# Reshaping a nanobody against a phage DNA ligase

The target is a DNA ligase, or possibly one domain of it, from an unclassified Caudoviricetes phage. The site is largely helical and mixes charged residues with hydrophobic ones.

Target sequence: MAQRTLFSRPSGPKVSKPIKRRPKVQLDREVLELINRRQRQILVHSNLYYRQNVNLITDAQYDRWSHQLYDLIQDHPKEFRKSAWYEAFRTFDGNTGMGLPYTDPWVEGTATHLLKISGGQPT

Starting nanobody: DVQLQESGGGLVQAGGSLRLSCAASGSIFRFILTGWWRQAPGKEREFVARIFFGDDTNLADSVKGRFTISIDSAENTLALQMNRLKPEDTAVYYCFALDGTIYWGQGTQVTVSS

Backbone model:
Amino acid sequence: MAQRTLFSRPSGPKVSKPIKRRPKVQLDREVLELINRRQRQILVHSNLYYRQNVNLITDAQYDRWSHQLYDLIQDHPKEFRKSAWYEAFRTFDGNTGMGLPYTDPWVEGTATHLLKISGGQPT
Amino acid sequence: DVQLQESGGGLVQAGGSLRLSCAASGSIFRFILTGWWRQAPGKEREFVARIFFGDDTNLADSVKGRFTISIDSAENTLALQMNRLKPEDTAVYYCFALDGTIYWGQGTQVTVSS
């Protein structure tokens, strides 16, 4: 059998060649950017909250971003599937960041730098 | 790697306006926090304004009501609108951005003459 490629085939070939998937299935770049942004916001502020015992934003702001991200994920599954933290957010329910990978080294490093440059107080 | 480039500085009369822009290599939306600091001759660098992802802004008390910070998604830039400029606003203005590491631009000179 073709070694390892026997009958497997696949290759998410579709993703990298949106030949003309153009429009009907074309990704909305602004939505994808917003999903990515909200993912990072939730992860970094979850690290601040759960690991460092600091809030740089209000609970209301965090909740607003969490609900927005949840809605974006439900309304834009194609963009979500291409987002930077797709696997981490697949089971996100919009309520808490406790199960998210906020201890990821990038998240922790970013949160630490944010504390240094922001002065450590909520807006 | 990320490069930040400021533009829009120059000489302006007191009471005038300037708009600074900061372009980033890659998407400006990758950053958690972007903003502006400034340094006047002989002084330490001081905070001017910051924005979390185009939503949540904070400005220094000395510029509140006169300066506005925003992200222009169409231009992929961070902007600082400076109105009612005063001679005290004379400084080199630096853009910064954070995404795991902090990046600084090279600065753009703003000179406000009386």

Residues are numbered sequentially along each chain, not by an antibody scheme. At the start, the binder's CDR1 and CDR2 loops meet target Arg37 and Arg40. Binder Leu33 and Phe52 join CDR3 in covering the patch around target Leu114 and Ile117.

Nothing here is measured: all structures and outcomes are computed predictions.

## Leu33 to Ile and Asp56 to Asn

I'd call Leu33 to Ile with Asp56 to Asn a winner by a wide margin for predicted binding. In CDR1, Ile33 keeps target Leu114 and trades Ile117 for Ser118. In CDR2, position 56 sheds its negative charge and still only grazes target Ile57, now along with Gln61. Binder Trp104 gains contact with target Ile117, while binder Arg50 and Gly100 lose hydrogen bonds. A better hydrophobic fit may outweigh those losses, though neither change is tested alone. Both carry forward.

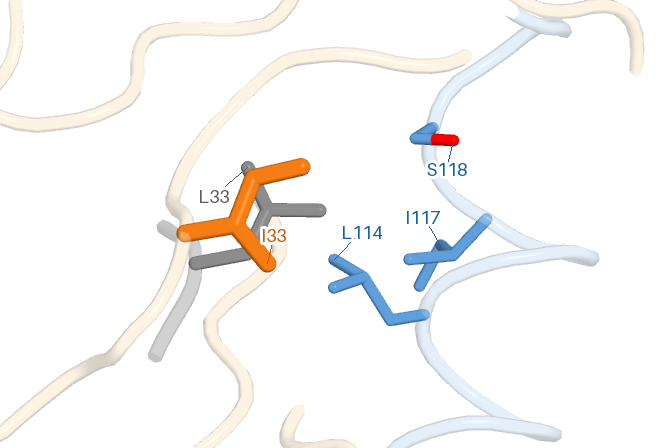
Leu33 to Ile, with the old side chain gray, the new one orange, and target Leu114, Ile117 and Ser118 blue. Only one of the repeated predictions is pictured each time, with dashes for its possible hydrogen bonds; the text follows the consensus of the predictions, so the two can differ.

## Ile32 to Leu and Ile102 to Glu

This candidate carries Ile32 to Leu and Ile102 to Glu, and its predicted binding is far weaker than that of the best design so far. Beforehand, Ile32 in CDR1 rests against target Arg40, and Ile102 in CDR3 against His113 and Ile117. The candidate cannot be placed reliably on the target. A charge beside hydrophobic target Ile117 is a plausible cause. Neither change is kept.

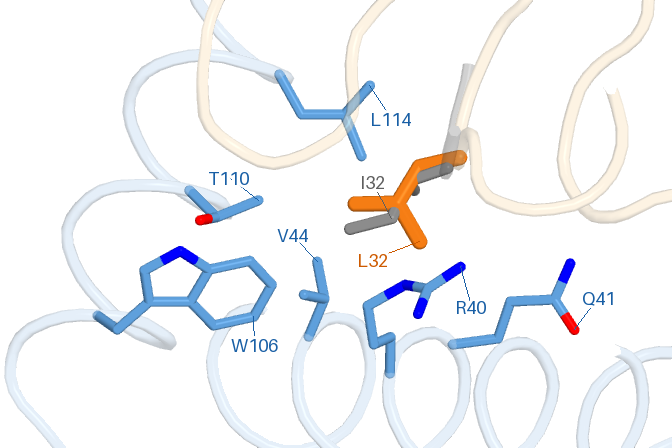
Ile32 to Leu beside target Arg40, Gln41 and Val44.

## Phe52 to Ile and Phe53 to Gly

The binder bearing Phe52 to Ile and Phe53 to Gly is predicted to engage the target far more tightly than the best design so far does. In CDR2, Phe52 contacts target His45, Leu56, Ile57, Trp65 and Leu114, whereas Ile52 keeps only Ile57. Phe53 leans on target Arg37, whereas Gly53 just brushes Trp65.

Elsewhere, binder Ile32 moves from target Arg40 to Gln41 and Leu114, and binder Asn56 gains a hydrogen bond to the backbone of target Leu56. Removing the bulky rings may let neighbouring residues settle better. Both changes carry forward.

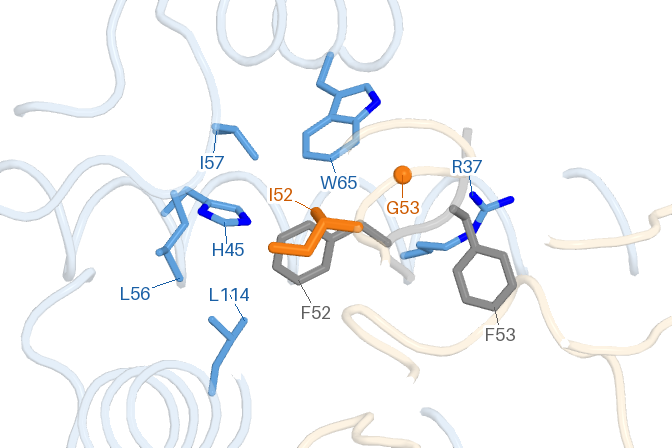
Phe52 to Ile and Phe53 to Gly among target Arg37, Ile57 and Trp65.

## Ile33 to His and Gly100 to Gln

With Ile33 to His and Gly100 to Gln, the binder is expected to stick far worse than the best design so far. Ile33 nestles against target Leu114, Ile117 and Ser118, while Gly100 in CDR3 skims target Trp106, Thr110 and His113. No dependable complex emerges afterwards. A polar ring may suit that hydrophobic patch poorly, or glutamine may crowd the loop. Both changes are dropped.

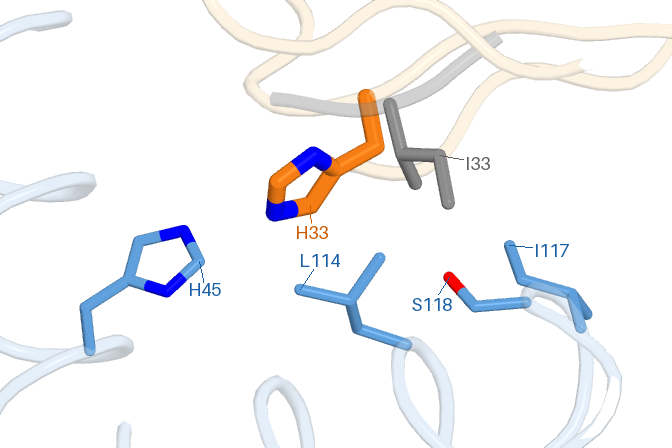
Ile33 to His near target Leu114, Ile117 and Ser118.

## Ile32 to Glu and Gly100 to Ser

I'd call Ile32 to Glu with Gly100 to Ser a heavy loser for predicted binding. Ile32 touches target Gln41, Val44 and Leu114, but Glu32 touches Thr110 instead. Ser100 presses more closely on target Trp106 than glycine does. The binder shifts, and its Trp37 loses a hydrogen bond to the backbone of target Ile117. The cost of burying a carboxylate could explain the move. Neither change stays.

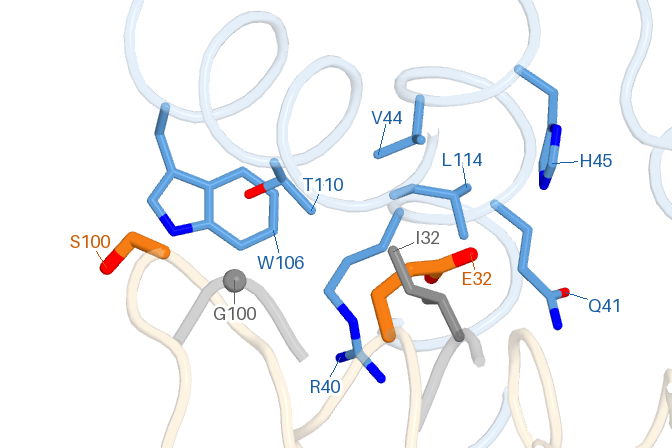
Ile32 to Glu and Gly100 to Ser with target Val44, Trp106, Thr110 and Leu114.

## Phe29 to Tyr and Ile52 to Tyr

Here the changes are Phe29 to Tyr and Ile52 to Tyr, and modelled binding is far weaker than that of the best design so far. In CDR1, Tyr29 lies against target Glu33 and Arg37, and its backbone hydrogen bond moves from Arg37 to Arg40. Tyr52 reaches beyond target Ile57 to Trp65 and Leu114.

However, binder Ile32 loses target Leu114, and binder Asn56 loses its hydrogen bond. A large ring at 52 may gain contacts at its neighbours' expense, which would also fit the earlier phenylalanine. Both changes are discarded.

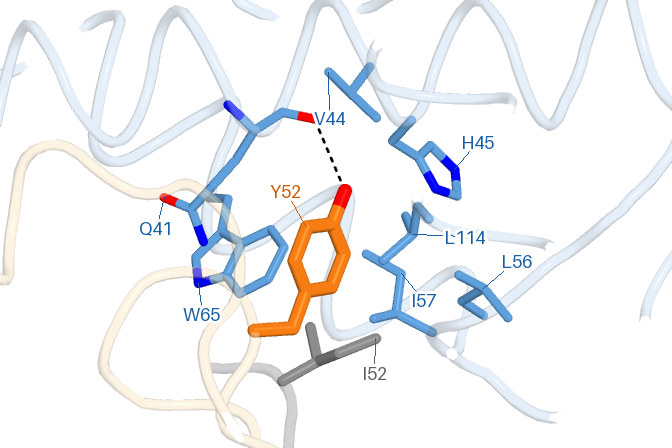
Ile52 to Tyr beside target Ile57, Trp65 and Leu114.

## Arg30 to Lys and Asp99 to Gly

The binder bearing Arg30 to Lys and Asp99 to Gly is predicted to engage the target far less tightly than the best design so far does. Arg30 in CDR1 hydrogen-bonds through its backbone to target Arg40, and Asp99 in CDR3 only grazes Arg40 and Trp106. The candidate's placement is uncertain, and the old contacts do little to explain why. Glycine may loosen CDR3. Neither change is kept.

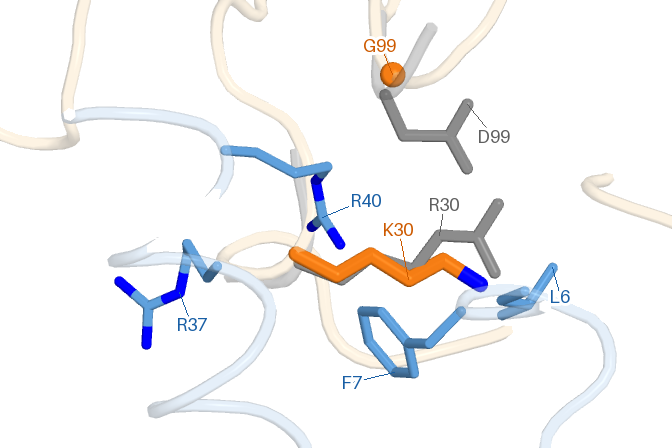
Arg30 to Lys and Asp99 to Gly, laid onto the earlier design's pose, with target Arg37 and Arg40.

## Leu98 to Ile and Ile102 to Leu

With Leu98 to Ile and Ile102 to Leu, the binder is expected to stick far worse than the best design so far. In CDR3, Leu98 meets target Leu114 and Ile102 meets target His113. After the swap, no trustworthy arrangement appears. Leucine and isoleucine are isomers that branch at different carbons, so shape probably matters at one or both positions. The original residues stay.

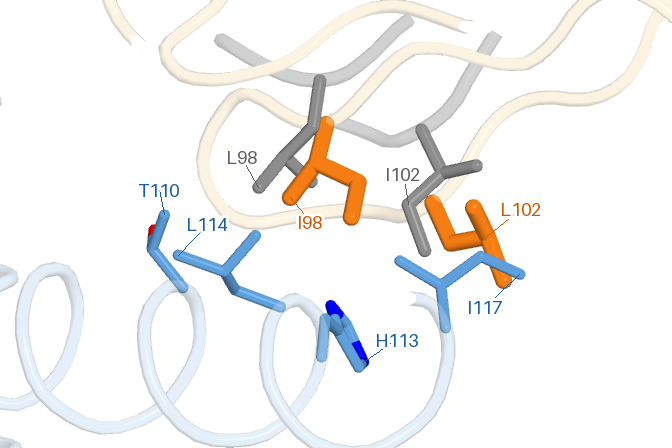
Leu98 to Ile and Ile102 to Leu facing target His113, Leu114 and Ile117.

## Ile32 to Leu and Asn58 to Leu

I'd call Ile32 to Leu with Asn58 to Leu a winner for predicted binding. Leu32 keeps target Gln41 and exchanges Val44 and Leu114 for Arg40, whose long carbon stem can support a nonpolar neighbour. In CDR2, position 58 stays peripheral, brushing target Ser118 and now Gly119 rather than Pro122.

The contacts do not reveal which change helps. Since Leu32 is tolerated here, Glu102 looks the likelier culprit in their earlier pairing, although CDR2 has changed since. Leu32 and Leu58 carry forward.

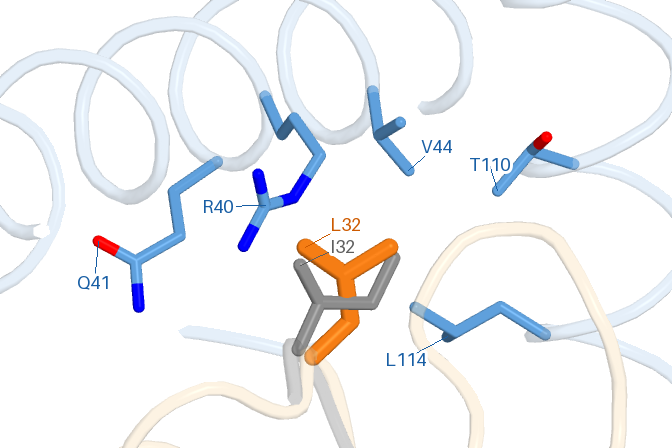
Ile32 to Leu among target Arg40, Gln41, Val44 and Leu114.

## Arg50 to His and Phe96 to Glu

This candidate combines Arg50 to His with Phe96 to Glu, and its computed binding is far weaker than that of the best design so far. Arg50 in CDR2 lies along target Ser118 and hydrogen-bonds to its backbone, while Phe96 in CDR3 covers target Ile117. The new complex is too uncertain to read. Histidine may fall short of that backbone, and glutamate is probably a poor partner for isoleucine. Both changes are dropped.

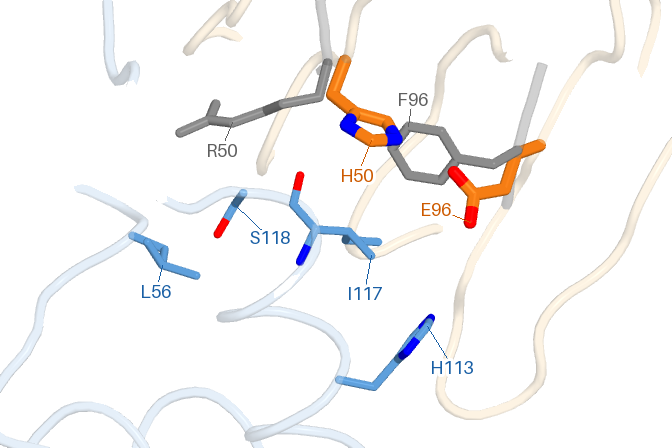
Arg50 to His and Phe96 to Glu near target Ile117 and Ser118.

## Leu32 to Ala and Ile33 to Arg

The binder bearing Leu32 to Ala and Ile33 to Arg is predicted to hold the target far less tightly than the best design so far does. Position 32 loses target Arg40 and Gln41 and finds no lasting partner. Position 33 leaves target Ile117 and Ser118 for a salt bridge with target Asp75 and a hydrogen bond to the backbone of target Ser11. These contacts belong to a different pose, suggesting that the original fit is disrupted. Neither change stays.

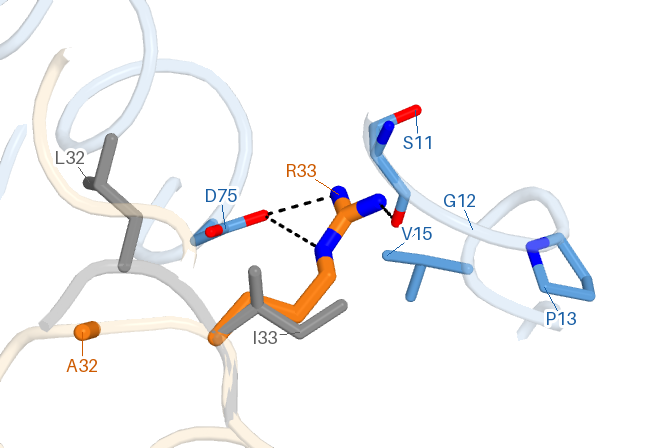
Ile33 to Arg and Leu32 to Ala, with the old binder laid onto the new pose, near target Ser11 and Asp75.

## Leu32 to Phe and Gly53 to Asp

With Leu32 to Phe and Gly53 to Asp, the binder is expected to stick far worse than the best design so far. Leu32 rests on target Arg40 and Gln41, and Gly53 skims target Trp65. Their replacements yield no reliable placement. Added bulk at either position, or the new charge, may be responsible. Both changes are discarded.

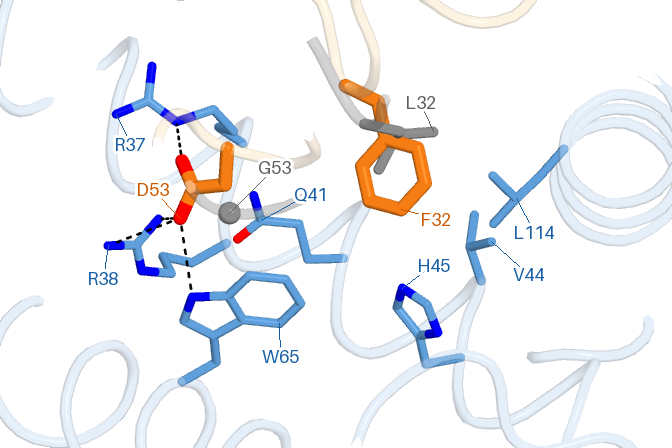
Leu32 to Phe and Gly53 to Asp with target Gln41, Val44 and Trp65.

## Phe29 to Pro and Leu32 to Ile

I'd call Phe29 to Pro with Leu32 to Ile a loser by a wide margin for predicted binding. Position 29 retains its backbone hydrogen bond to target Arg37, while position 32 trades target Arg40 and Gln41 for Leu114. Earlier best designs accommodate Ile32, so proline's constraint on CDR1 is a reasonable suspect, though the contacts do not settle it. Neither change is kept.

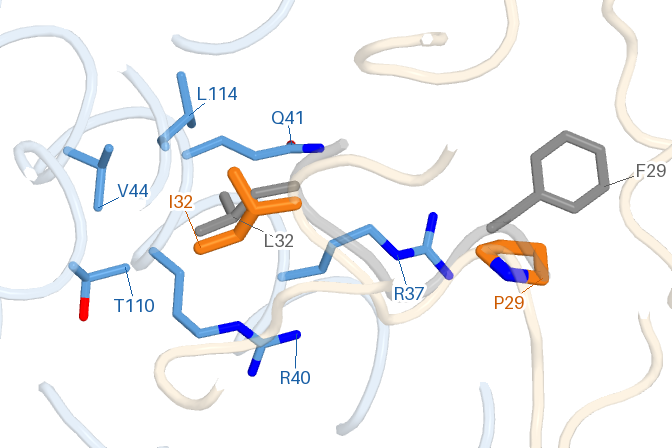
Phe29 to Pro and Leu32 to Ile beside target Arg37, Arg40, Gln41 and Leu114.

## Ile33 to Pro and Phe96 to Thr

Here the changes are Ile33 to Pro and Phe96 to Thr, and modelled binding is far weaker than that of the best design so far. Binder Ile33 and Phe96 both cover target Ile117, with Ile33 also meeting target Ser118, and their replacements give no dependable complex. Less hydrophobic cover or a strained CDR1 could explain this. Both changes are dropped.

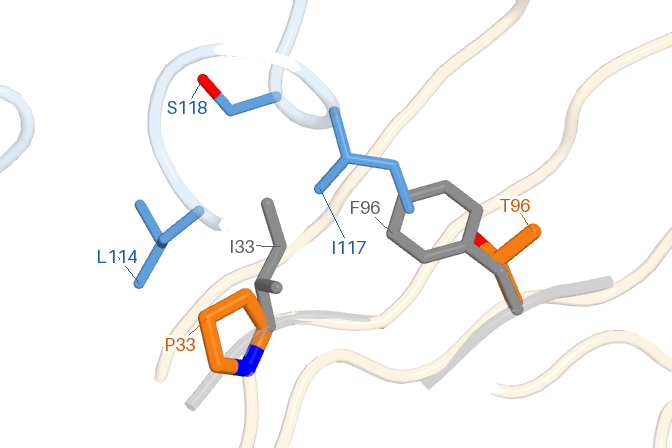
Ile33 to Pro and Phe96 to Thr, laid onto the earlier design's pose, with target Leu114, Ile117 and Ser118.

## Phe29 to Tyr and Arg30 to Gln

The binder bearing Phe29 to Tyr and Arg30 to Gln is predicted to engage the target about as tightly as the best design so far does. The hydrogen bonds to target Arg37 and Arg40 persist. Both use the binder's backbone, which may explain why these moderate changes are tolerated. This also points toward Tyr52 and Gly99 as the costlier changes in their earlier pairings with Tyr29 and Lys30. With no clear gain, neither change is adopted.

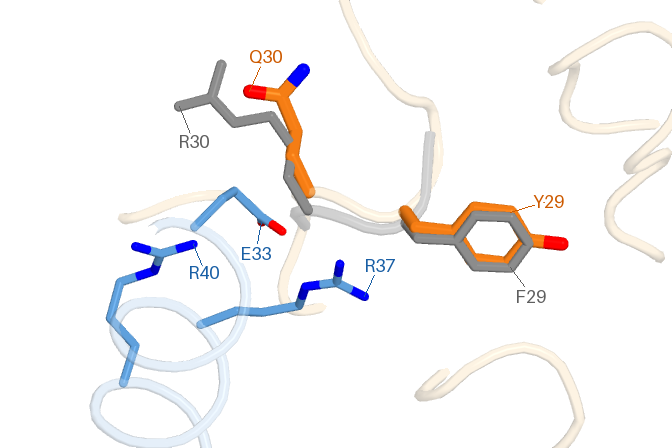
Phe29 to Tyr and Arg30 to Gln near target Glu33, Arg37 and Arg40.

## Leu32 to Ile and Gly53 to Ala

With Leu32 to Ile and Gly53 to Ala, the binder is expected to stick far worse than the best design so far. Ile32 keeps target Gln41 and exchanges Arg40 for Val44 and Leu114. Ala53 presses on target Gln61 and Trp65, where glycine only skims Trp65, and binder Asp99 gains a backbone hydrogen bond to target Arg40. Even a methyl group at 53 may crowd the site, although undoing Leu32 may contribute. Neither change stays.

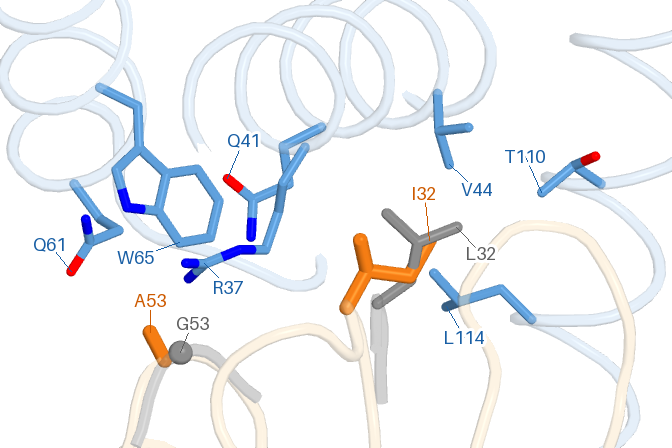
Leu32 to Ile and Gly53 to Ala among target Gln41, Val44, Gln61 and Trp65.

## The resulting design

The overall best design carries Ile32 to Leu, Leu33 to Ile, Phe52 to Ile, Phe53 to Gly, Asp56 to Asn and Asn58 to Leu. It is predicted to bind far better than the start, with a confidently modelled interface.

Final sequence: DVQLQESGGGLVQAGGSLRLSCAASGSIFRFLITGWWRQAPGKEREFVARIIGGDNTLLADSVKGRFTISIDSAENTLALQMNRLKPEDTAVYYCFALDGTIYWGQGTQVTVSS

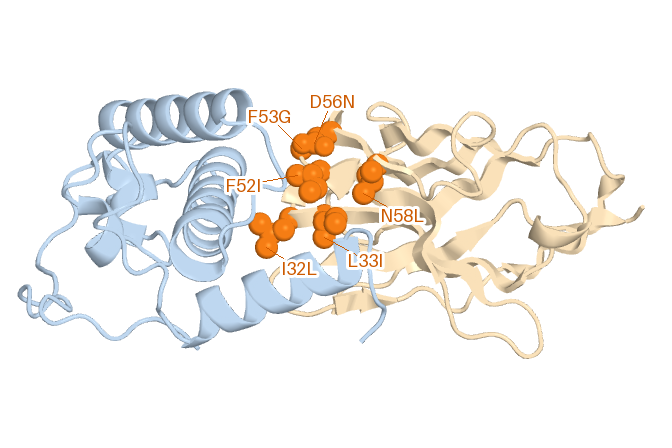
The whole final complex, with the target pale blue, the binder pale orange and side chains that differ from the start as orange spheres.

## What this target wants from a binder

Every candidate pairs two changes, so preferences at single positions are inferences. The predictions favor hydrophobic cover over target His113, Leu114 and Ile117, supplied by binder Ile33, Phe96, Leu98 and Ile102 and framework Trp37 and Trp104. Framework Phe47 extends that cover to target Ser118 and Gly119. Binder Trp37, Arg50 and Asn56 add hydrogen bonds to the target backbone at Ile117, Ser118 and Leu56, respectively.

In CDR1, the predictions favor a medium aliphatic side chain at 32, against target Arg40 and Gln41. Binder positions 29 and 30 bond through their backbones and tolerate some variation. In CDR2, a nonaromatic residue such as isoleucine at 52 and glycine at 53 fare best.

The predictions argue against charges at binder positions 32, 33, 96 and 102, proline at 29 or 33, and large rings at 52 and 53. They also caution against treating leucine and isoleucine as interchangeable.